Scientist: A phenylalanine, the second of an adjacent pair in a helix, stands out at this site on a Bacillales glutamyl-tRNA synthetase.

The target sequence is: MNFGAEIVEMSDLFFRAEVNYDEEAKEVLAGEQVPEVLNAFLAEIDKLEEFRADGIKAAVKAIQKGTGHKGQKLFMPIRAAATGQTHGPDLMLAMELIGREKVMERVQKLLG

The starting nanobody is: QVQLQESGGGLVEAGGSLRLSCLGSGLVSSILIYGWFRQAPGKEREFVASIIVSSGKTNYADSVKGRFTISRDNAKNTVYLQMSSLKPEDTAVYYCAGKSRDVDPVWGQGTQVTVSS

Backbone model:
């Protein structure tokens, strides 16, 4: 599978002003661990010097170490919060393209 | 910092062809993905086609596959939308957009395409 091909196939995602949550994303976001994961995610990405895919990946690994959540219970809430979907291109590159400010705004709105 | 200007719209008969141009000016080197979108009266703006600057890879909405081609001329900082086999349903204002890292997309002003039956 070509990494770049996934980005281009879903490029409409990067031109949206607002995030729309599909039904699967809403179910993911209702998980008990989600507030802990998203609060940790906000804290880690706020600390990043640059909002690049590698740095974001390291931030997510730090959340795994700090909270013990891993796999889909860790990654899927972040994907759902940032993109409104449970499938899509490489999550870290997608967030880099969306941008730190917009990703943080979307996550903050979910945490209320 | 970046401005996009569409051109090439007009009135064309069904079955005809038209080429739209999108000229970029300003900090165009920051644009990673160009897209064409369209909005018909009373409808939401919809995706038409996109191209990744670095690889040249393209994507198309199902409704235009096989009929429309997006391309880019690096030397002219221009993105094209070649439209063929046009249908009345293709009537819309066509917008060019550019996405850079970490900022909102830039949009052109739009160019009207009208396909008569």
């Amino acid at each position: 599978m070509n990494f770049g091909a996934e980005i281009v196939e879903m490029s409409d995602l990067f031109f949206r002003a607002e995030v729309n949550y599909d039904e699967e994303a809403k179910e993911v976001l209702a998980g008990e661990q989600v507030p802990e994961v998203l609060n940790a995610f906000l804290a880690e990405i706020d600390k990043l010097e640059e909002f690049r895919a590698d740095g974001i990946k390291a931030a997510v690994k730090a959340i795994q170490k700090g909270t013990g959540h891993k796999g889909q219970k860790l990654f899927m809430p972040i994907r759902a919060a940032a993109t409104g979907q449970t499938h899509g291109p490489d999550l870290m590159l997608a967030m880099e393209l969306i941008g730190r400010e917009k990703v943080m705004e979307r996550v903050q709105k979910l945490l209320g | 910092q970046v401005q996009l200007q569409e051109s090439g719209g007009g009135l064309v008969e069904a079955g005809g062809s038209l080429r739209l141009s999108c000229l970029g000016s300003g900090l165009v080197s920051s644009i990673l993905i160009y897209g064409w979108f369209r909005q018909a009266p009373g409808k939401e703006r919809e995706f038409v086609a996109s191209i990744i600057v670095s690889s040249g890879k393209t994507n198309y909405a199902d409704s235009v596959k096989g009929r429309f081609t997006i391309s880019r001329d690096n030397a002219k900082n221009t993105v094209y939308l070649q439209m063929s086999s046009l249908k009345p349903e293709d009537t819309a204002v066509y917008y060019c957009a550019g996405k850079s890292r970490d900022v909102d997309p830039v949009w052109g002003q739009g160019t009207q395409v009208t396909v008569s039956s």

How do they meet?

Colleague: Every structure and outcome here is computed, and none is measured. Numbering each chain sequentially, that phenylalanine is target F15, surrounded by binder I33, F37, A97, P105 and W107. CDR2 lies against target V8, E9 and S11. In CDR3, R101 and D104 form salt bridges with target E96 and K102, respectively.

Scientist: What verdict would you give I52L+R101Y+D104E+P105A?

Colleague: Very unfavourable; predicted binding drops sharply, with no reliable pose. The mutations remove R101's salt bridge, lengthen the acid facing target K102, and alter the packing on target V8 and F15. Any of these could be responsible.

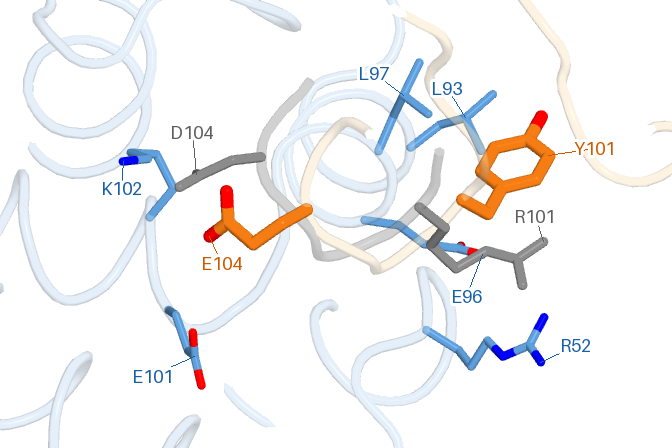
R101Y and D104E near target R52, E96 and K102, with old side chains gray, new ones orange and target residues blue. Throughout, dashed lines are the polar contacts of just the one model drawn; the text follows the consensus of the predictions, so the two can differ.

Scientist: Does K57R+D102N make a weaker binder?

Colleague: Stronger, in fact, by prediction. In CDR2, K57 only grazes target V8, whereas R57 packs against A5 and V8. N102 keeps the aspartate's contacts with target G99 and the R100 backbone, adding packing on F51 and backbone-to-backbone hydrogen bonds with E96 and L97. Both loops seem better seated, though the credit can't be divided. This becomes the baseline.

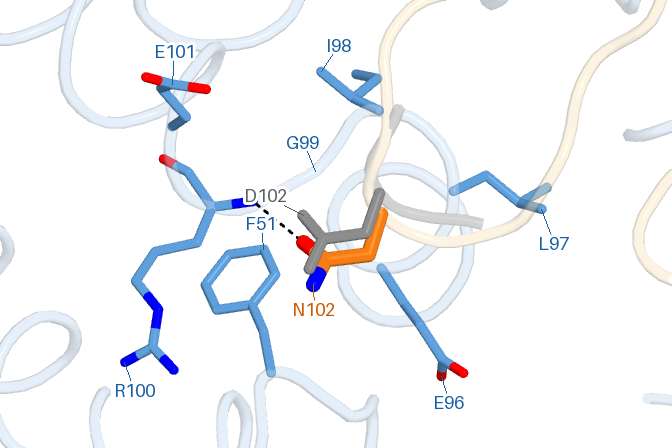
D102N with target F51, E96, L97, G99 and R100.

Scientist: Is N102F+P105Y likely to gain or lose affinity?

Colleague: Likely to lose a great deal, and its placement is uncertain. Phenylalanine has no polar group to offer the backbone around target R100, and tyrosine may be too bulky where proline rests on target F15.

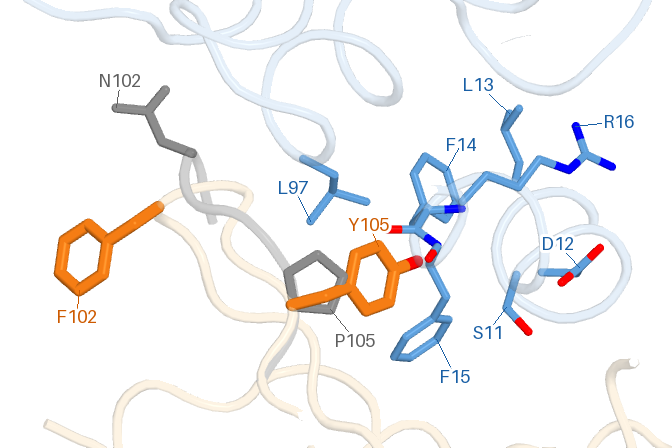
N102F and P105Y overlaid on the baseline pose, near target F14, F15 and L97.

Scientist: Your verdict on G35W+S54R+V103D?

Colleague: Strongly unfavourable; computed binding falls, and no convincing pose emerges. The original residues only brush the target: G35 in CDR1 at F15, S54 in CDR2 at M1, and V103 in CDR3 at L97 and I98. Such light contacts don't explain the loss.

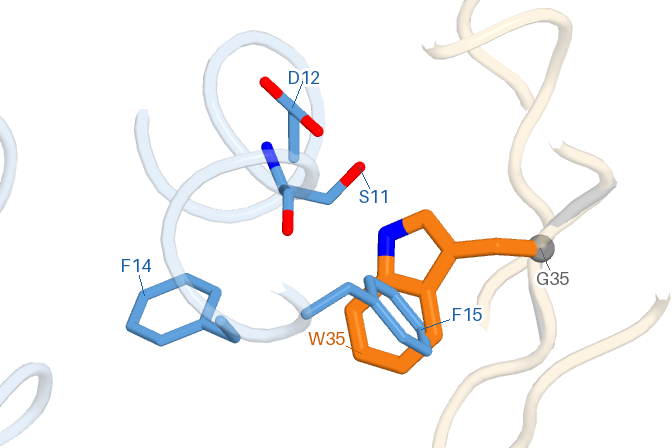
G35W overlaid on the baseline pose, near target F14 and F15.

Scientist: Would L32A+G35W+S54R weaken binding?

Colleague: Yes, it is predicted to be much weaker, without a dependable pose. Alanine shortens the CDR1 side chain that packs on target F3, while the other mutations add bulk that this combination may not accommodate.

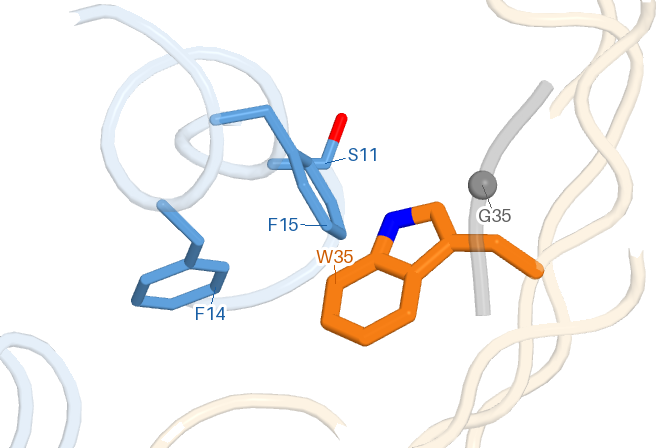
G35W near target S11, F14 and F15.

Scientist: Should S54R+S55L gain or lose affinity?

Colleague: It is expected to lose affinity. R54 forms a salt bridge with target E96, but also packs against the like-charged target R52. L55 packs on target L93, where serine has no lasting contact. The binder shifts, bringing L32 and I52 onto target L97 and I33 onto F14. In exchange, L32 leaves target F3, I52 leaves V8, and N59 loses its hydrogen bond to the V8 backbone. The new contacts apparently don't repay those losses.

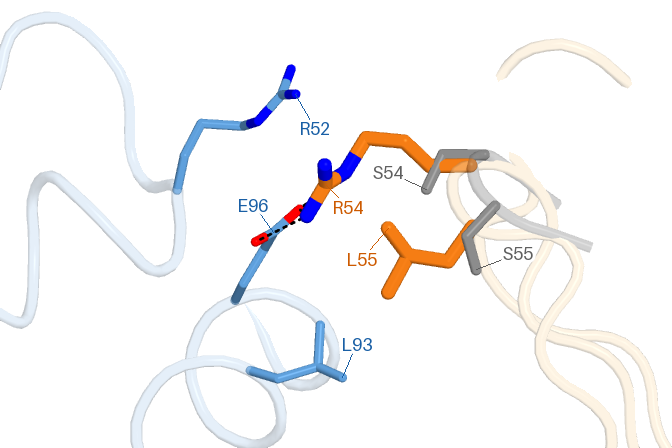
S54R and S55L with target R52, L93 and E96, the old binder overlaid on the new pose.

Scientist: How would you judge R57I+T58L+N102D+V103G?

Colleague: Very unfavourable; modelled binding drops and the pose is unresolved. R57's packing on target A5 and V8 and N102's backbone contacts are both at stake. T58 and V103 contribute little directly, though glycine could loosen CDR3. No single cause can be picked out.

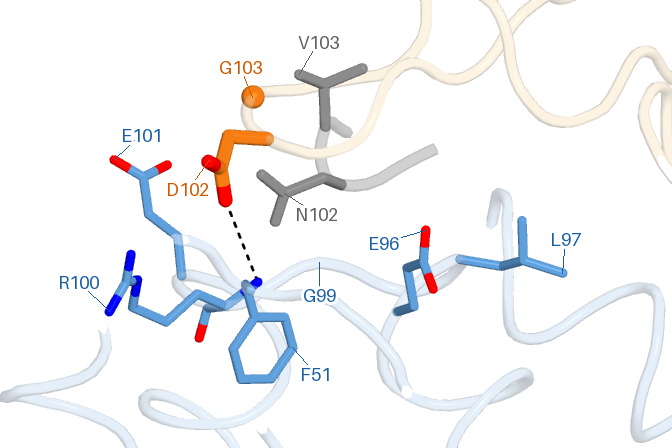
N102D and V103G near target F51, L97, G99 and R100.

Scientist: Is G35W+S54R a weaker binder than the baseline?

Colleague: Yes, far weaker in the prediction, with no trustworthy pose. Large side chains replace small ones that skim target F15 and M1. So this pair fares badly even without V103D or L32A.

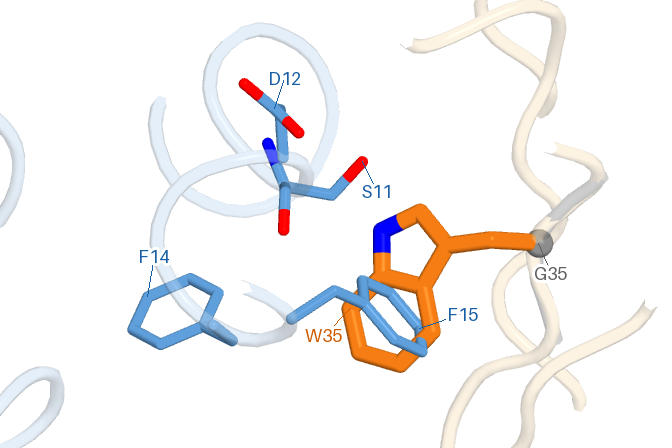
G35W overlaid on the baseline pose, beside target S11, D12, F14 and F15.

Scientist: And would L32A+G35W gain or lose affinity?

Colleague: It is likely to lose heavily, and it finds no settled position. The loss doesn't require S54R. These variants share G35W, so perhaps tryptophan lacks room beside target F15 in the baseline pose, though it is not tested alone.

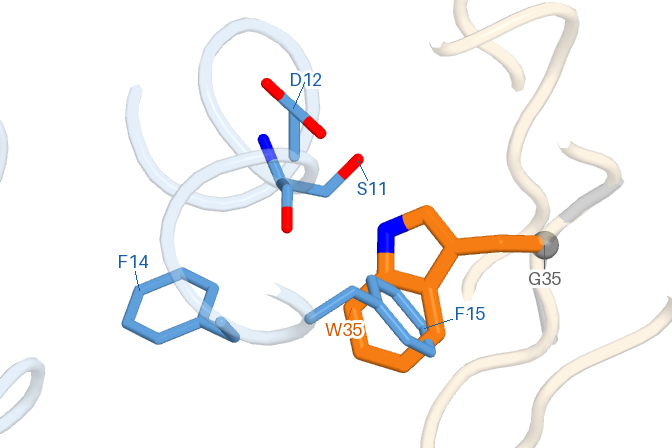
G35W overlaid on the baseline pose, close to target F14 and F15.

Scientist: What is the verdict on L32I+N59F+G98Q+S100R?

Colleague: Strongly unfavourable; predicted binding falls, leaving no clear pose. Phenylalanine can't reproduce N59's hydrogen bonds to the backbone of target V8 and E9. The variant also reshapes the contact with target F3 and enlarges small CDR3 residues beside F15 and L97, so crowding may contribute.

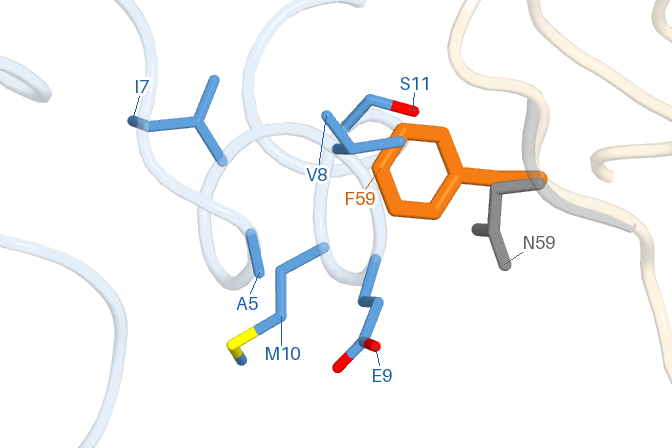
N59F overlaid on the baseline pose, near target V8 and E9.

Scientist: Does L32I+S54D+G98W+R101D weaken the binder?

Colleague: Yes, greatly, by prediction, and its docking is unreliable. R101 packs on target M1, R52 and E96 and forms a salt bridge with E96, which aspartate might repel. Another new acid at 54, a tryptophan near target F15 and altered packing on F3 cloud the explanation.

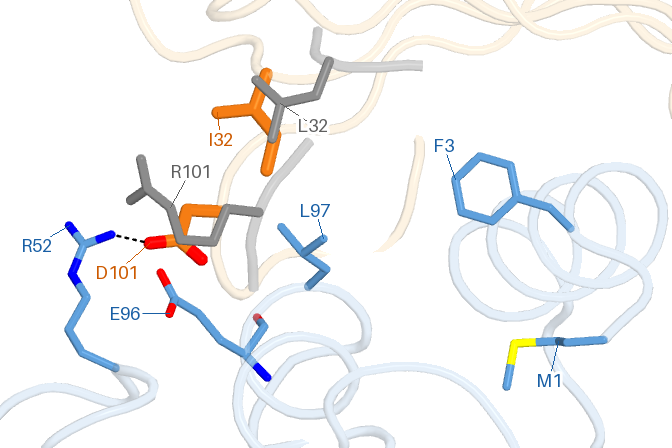
R101D and L32I near target M1, F3, R52 and E96.

Scientist: Is L32V+R101S+P105L likely to gain or lose?

Colleague: Likely to lose much of its affinity, with no credible pose. Valine has less reach toward target F3, serine gives up the salt bridge to E96, and leucine replaces the rigid proline against F15. Their effects can't be separated.

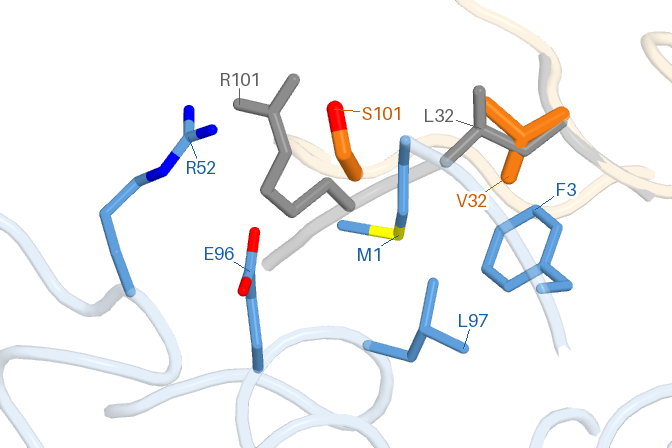
R101S and L32V overlaid on the baseline pose, near target F3, R52 and E96.

Scientist: What verdict would you give L32A+G35W+S54R+S55L?

Colleague: Favourable; predicted binding goes up, making this the baseline. The binder shifts, and W35 packs on target F14 and F15, where glycine hardly makes contact. R54 pairs with target E96 despite neighbouring R52, L55 packs on L93, and A32, no longer packing on F3, just skims L97. Binder I52 gains target L93 and L97, and N102 gains a backbone hydrogen bond with I98. Binder I33, F47 and S50 lose target F15, D12 and S11, respectively.

Adding S55L is all that separates this from the much poorer L32A+G35W+S54R, yet S54R+S55L also loses on its own. I infer that the CDR2 pair favours a shifted pose, which pays off once CDR1 changes to suit it.

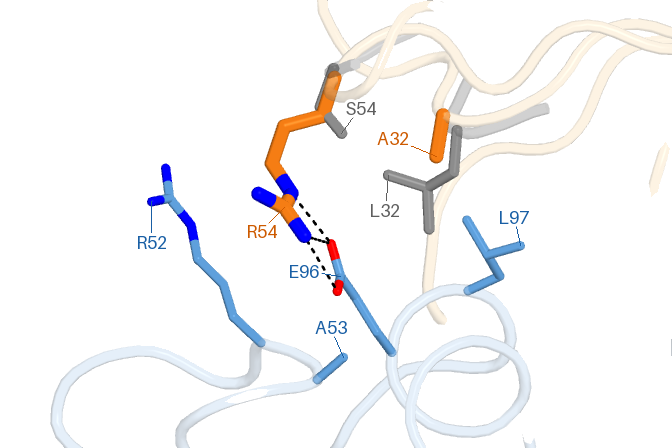
S54R and L32A with target R52, E96 and L97, the old binder overlaid on the new pose.

Scientist: Does R54Y+R57L+R101Q make a weaker binder?

Colleague: Yes, a far weaker one is predicted, with no firm pose. In this baseline, R54 and R101 form salt bridges with target E96, and R57 with target D90. Removing them all together probably leaves that acidic surface poorly matched.

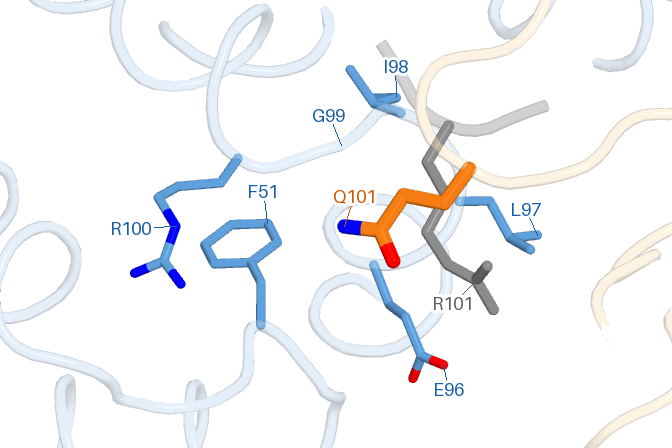
R101Q near target E96, L97 and I98.

Scientist: Would L55A+N59S gain or lose affinity?

Colleague: A large loss is expected, and the pose becomes doubtful. L55 packs on target L93 and N59 on target I7, and shorter side chains may reach neither. That fits leucine's earlier importance, although N59S could share the blame.

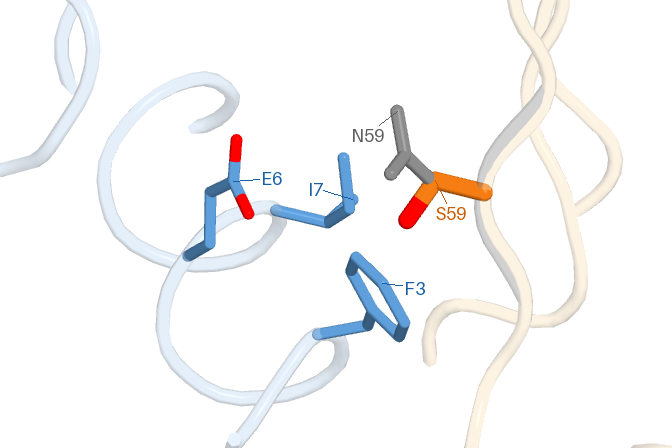
N59S overlaid on the baseline pose, near target F3, E6 and I7.

Scientist: Your verdict on I52V+N59D+A97V+V103T?

Colleague: Very unfavourable; computed binding drops, with no stable placement. Each mutation looks mild, but together they trim the packing on target L93 and L97, put a charge beside I7, add bulk against F15 and make a light K102 contact more polar. Small mismatches may add up.

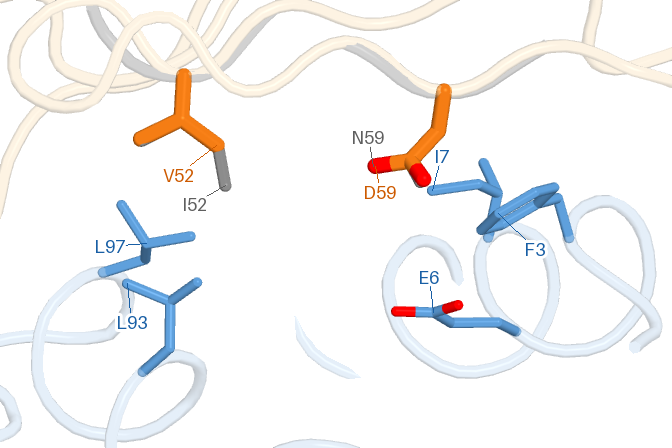
I52V and N59D overlaid on the baseline pose, near target I7, L93 and L97.

Scientist: Would I33L+K99Y weaken binding?

Colleague: Yes, severely in the prediction, and no pose is well supported. I33 only grazes target L97, but K99 packs on F14 and hydrogen-bonds to the backbone of L97 and I98. Tyrosine is unlikely to mimic that flexible, amine-tipped chain, making K99Y the likelier, though unproven, cause.

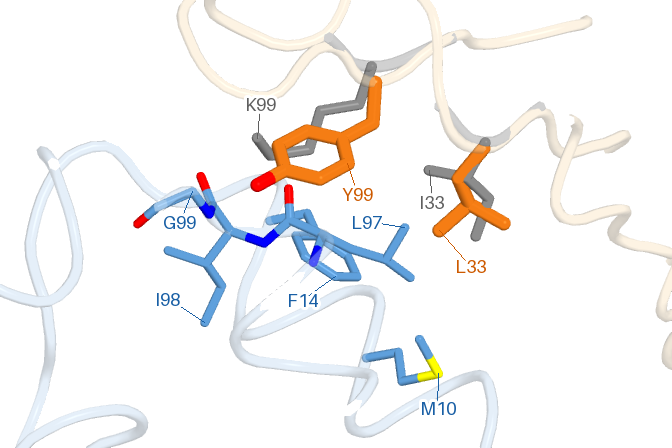
K99Y and I33L overlaid on the baseline pose, near target F14, L97 and I98.

Scientist: Is R101H+N102D+V103S likely to gain or lose affinity?

Colleague: Likely to gain a great deal, and it becomes the baseline. H101 trades arginine's salt bridge for packing on target L97, while R54 still pairs with E96. D102 keeps asparagine's contacts, including hydrogen bonds to the backbone of target R100, E101 and K102; a carboxylate may suit the exposed amides where that helix begins. S103, like valine, only brushes target K102.

The pose shifts again. Binder I33 packs on target E9, W35 hydrogen-bonds to the E9 backbone, and F47 packs on M10, while binder I52 leaves L93 and A97 leaves F15. This reseating may explain the gain, but no mutation can be credited alone.

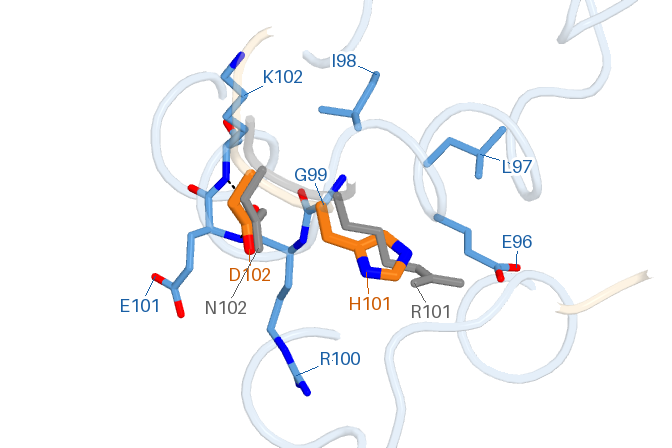
N102D and R101H with target E96, L97, R100, E101 and K102.

Scientist: Which design is best overall?

Colleague: That last variant, predicted to bind far better than the start, with a confidently modelled interface. It carries L32A+G35W+S54R+S55L+K57R+R101H+V103S, and position 102 is back to aspartate.

Its sequence is: QVQLQESGGGLVEAGGSLRLSCLGSGLVSSIAIYWWFRQAPGKEREFVASIIVRLGRTNYADSVKGRFTISRDNAKNTVYLQMSSLKPEDTAVYYCAGKSHDSDPVWGQGTQVTVSS

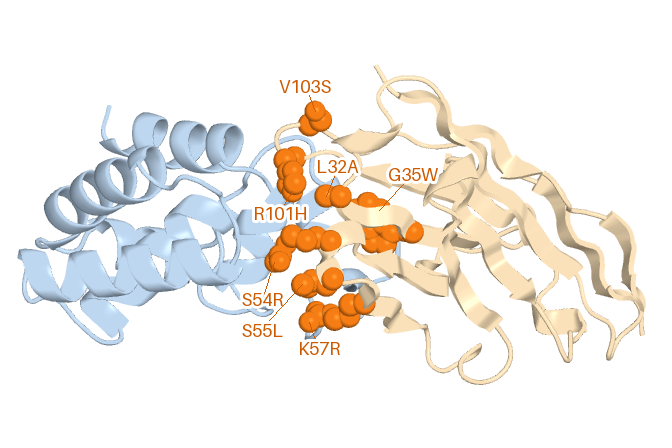
The final complex, target pale blue and binder pale orange, with side chains that differ from the start as orange spheres.

Scientist: So what does this target want from a binder?

Colleague: The predictions favour aromatic and compact hydrophobic side chains around target F14 and F15, supplied by binder W35, F37, P105 and W107. Target L93 suits leucine at 55, and L97 takes packing from I33, I52 and H101.

Around that core, they favour complementary charges: binder R54 for target E96, R57 for E9, and D104 for K102. Binder N59 also hydrogen-bonds to E9. The target backbone from L97 to K102 suits lysine at binder position 99 and aspartate or asparagine at 102.

They disfavour variants that remove the binder's arginines at 54, 57 and 101 together, shorten L55 and N59, replace P105, or put aromatics at 59, 99 or 102, though all these changes come in combinations. Context matters too: W35 is favoured only alongside A32, R54 and L55, so a side chain is best judged with its partners and the pose they produce.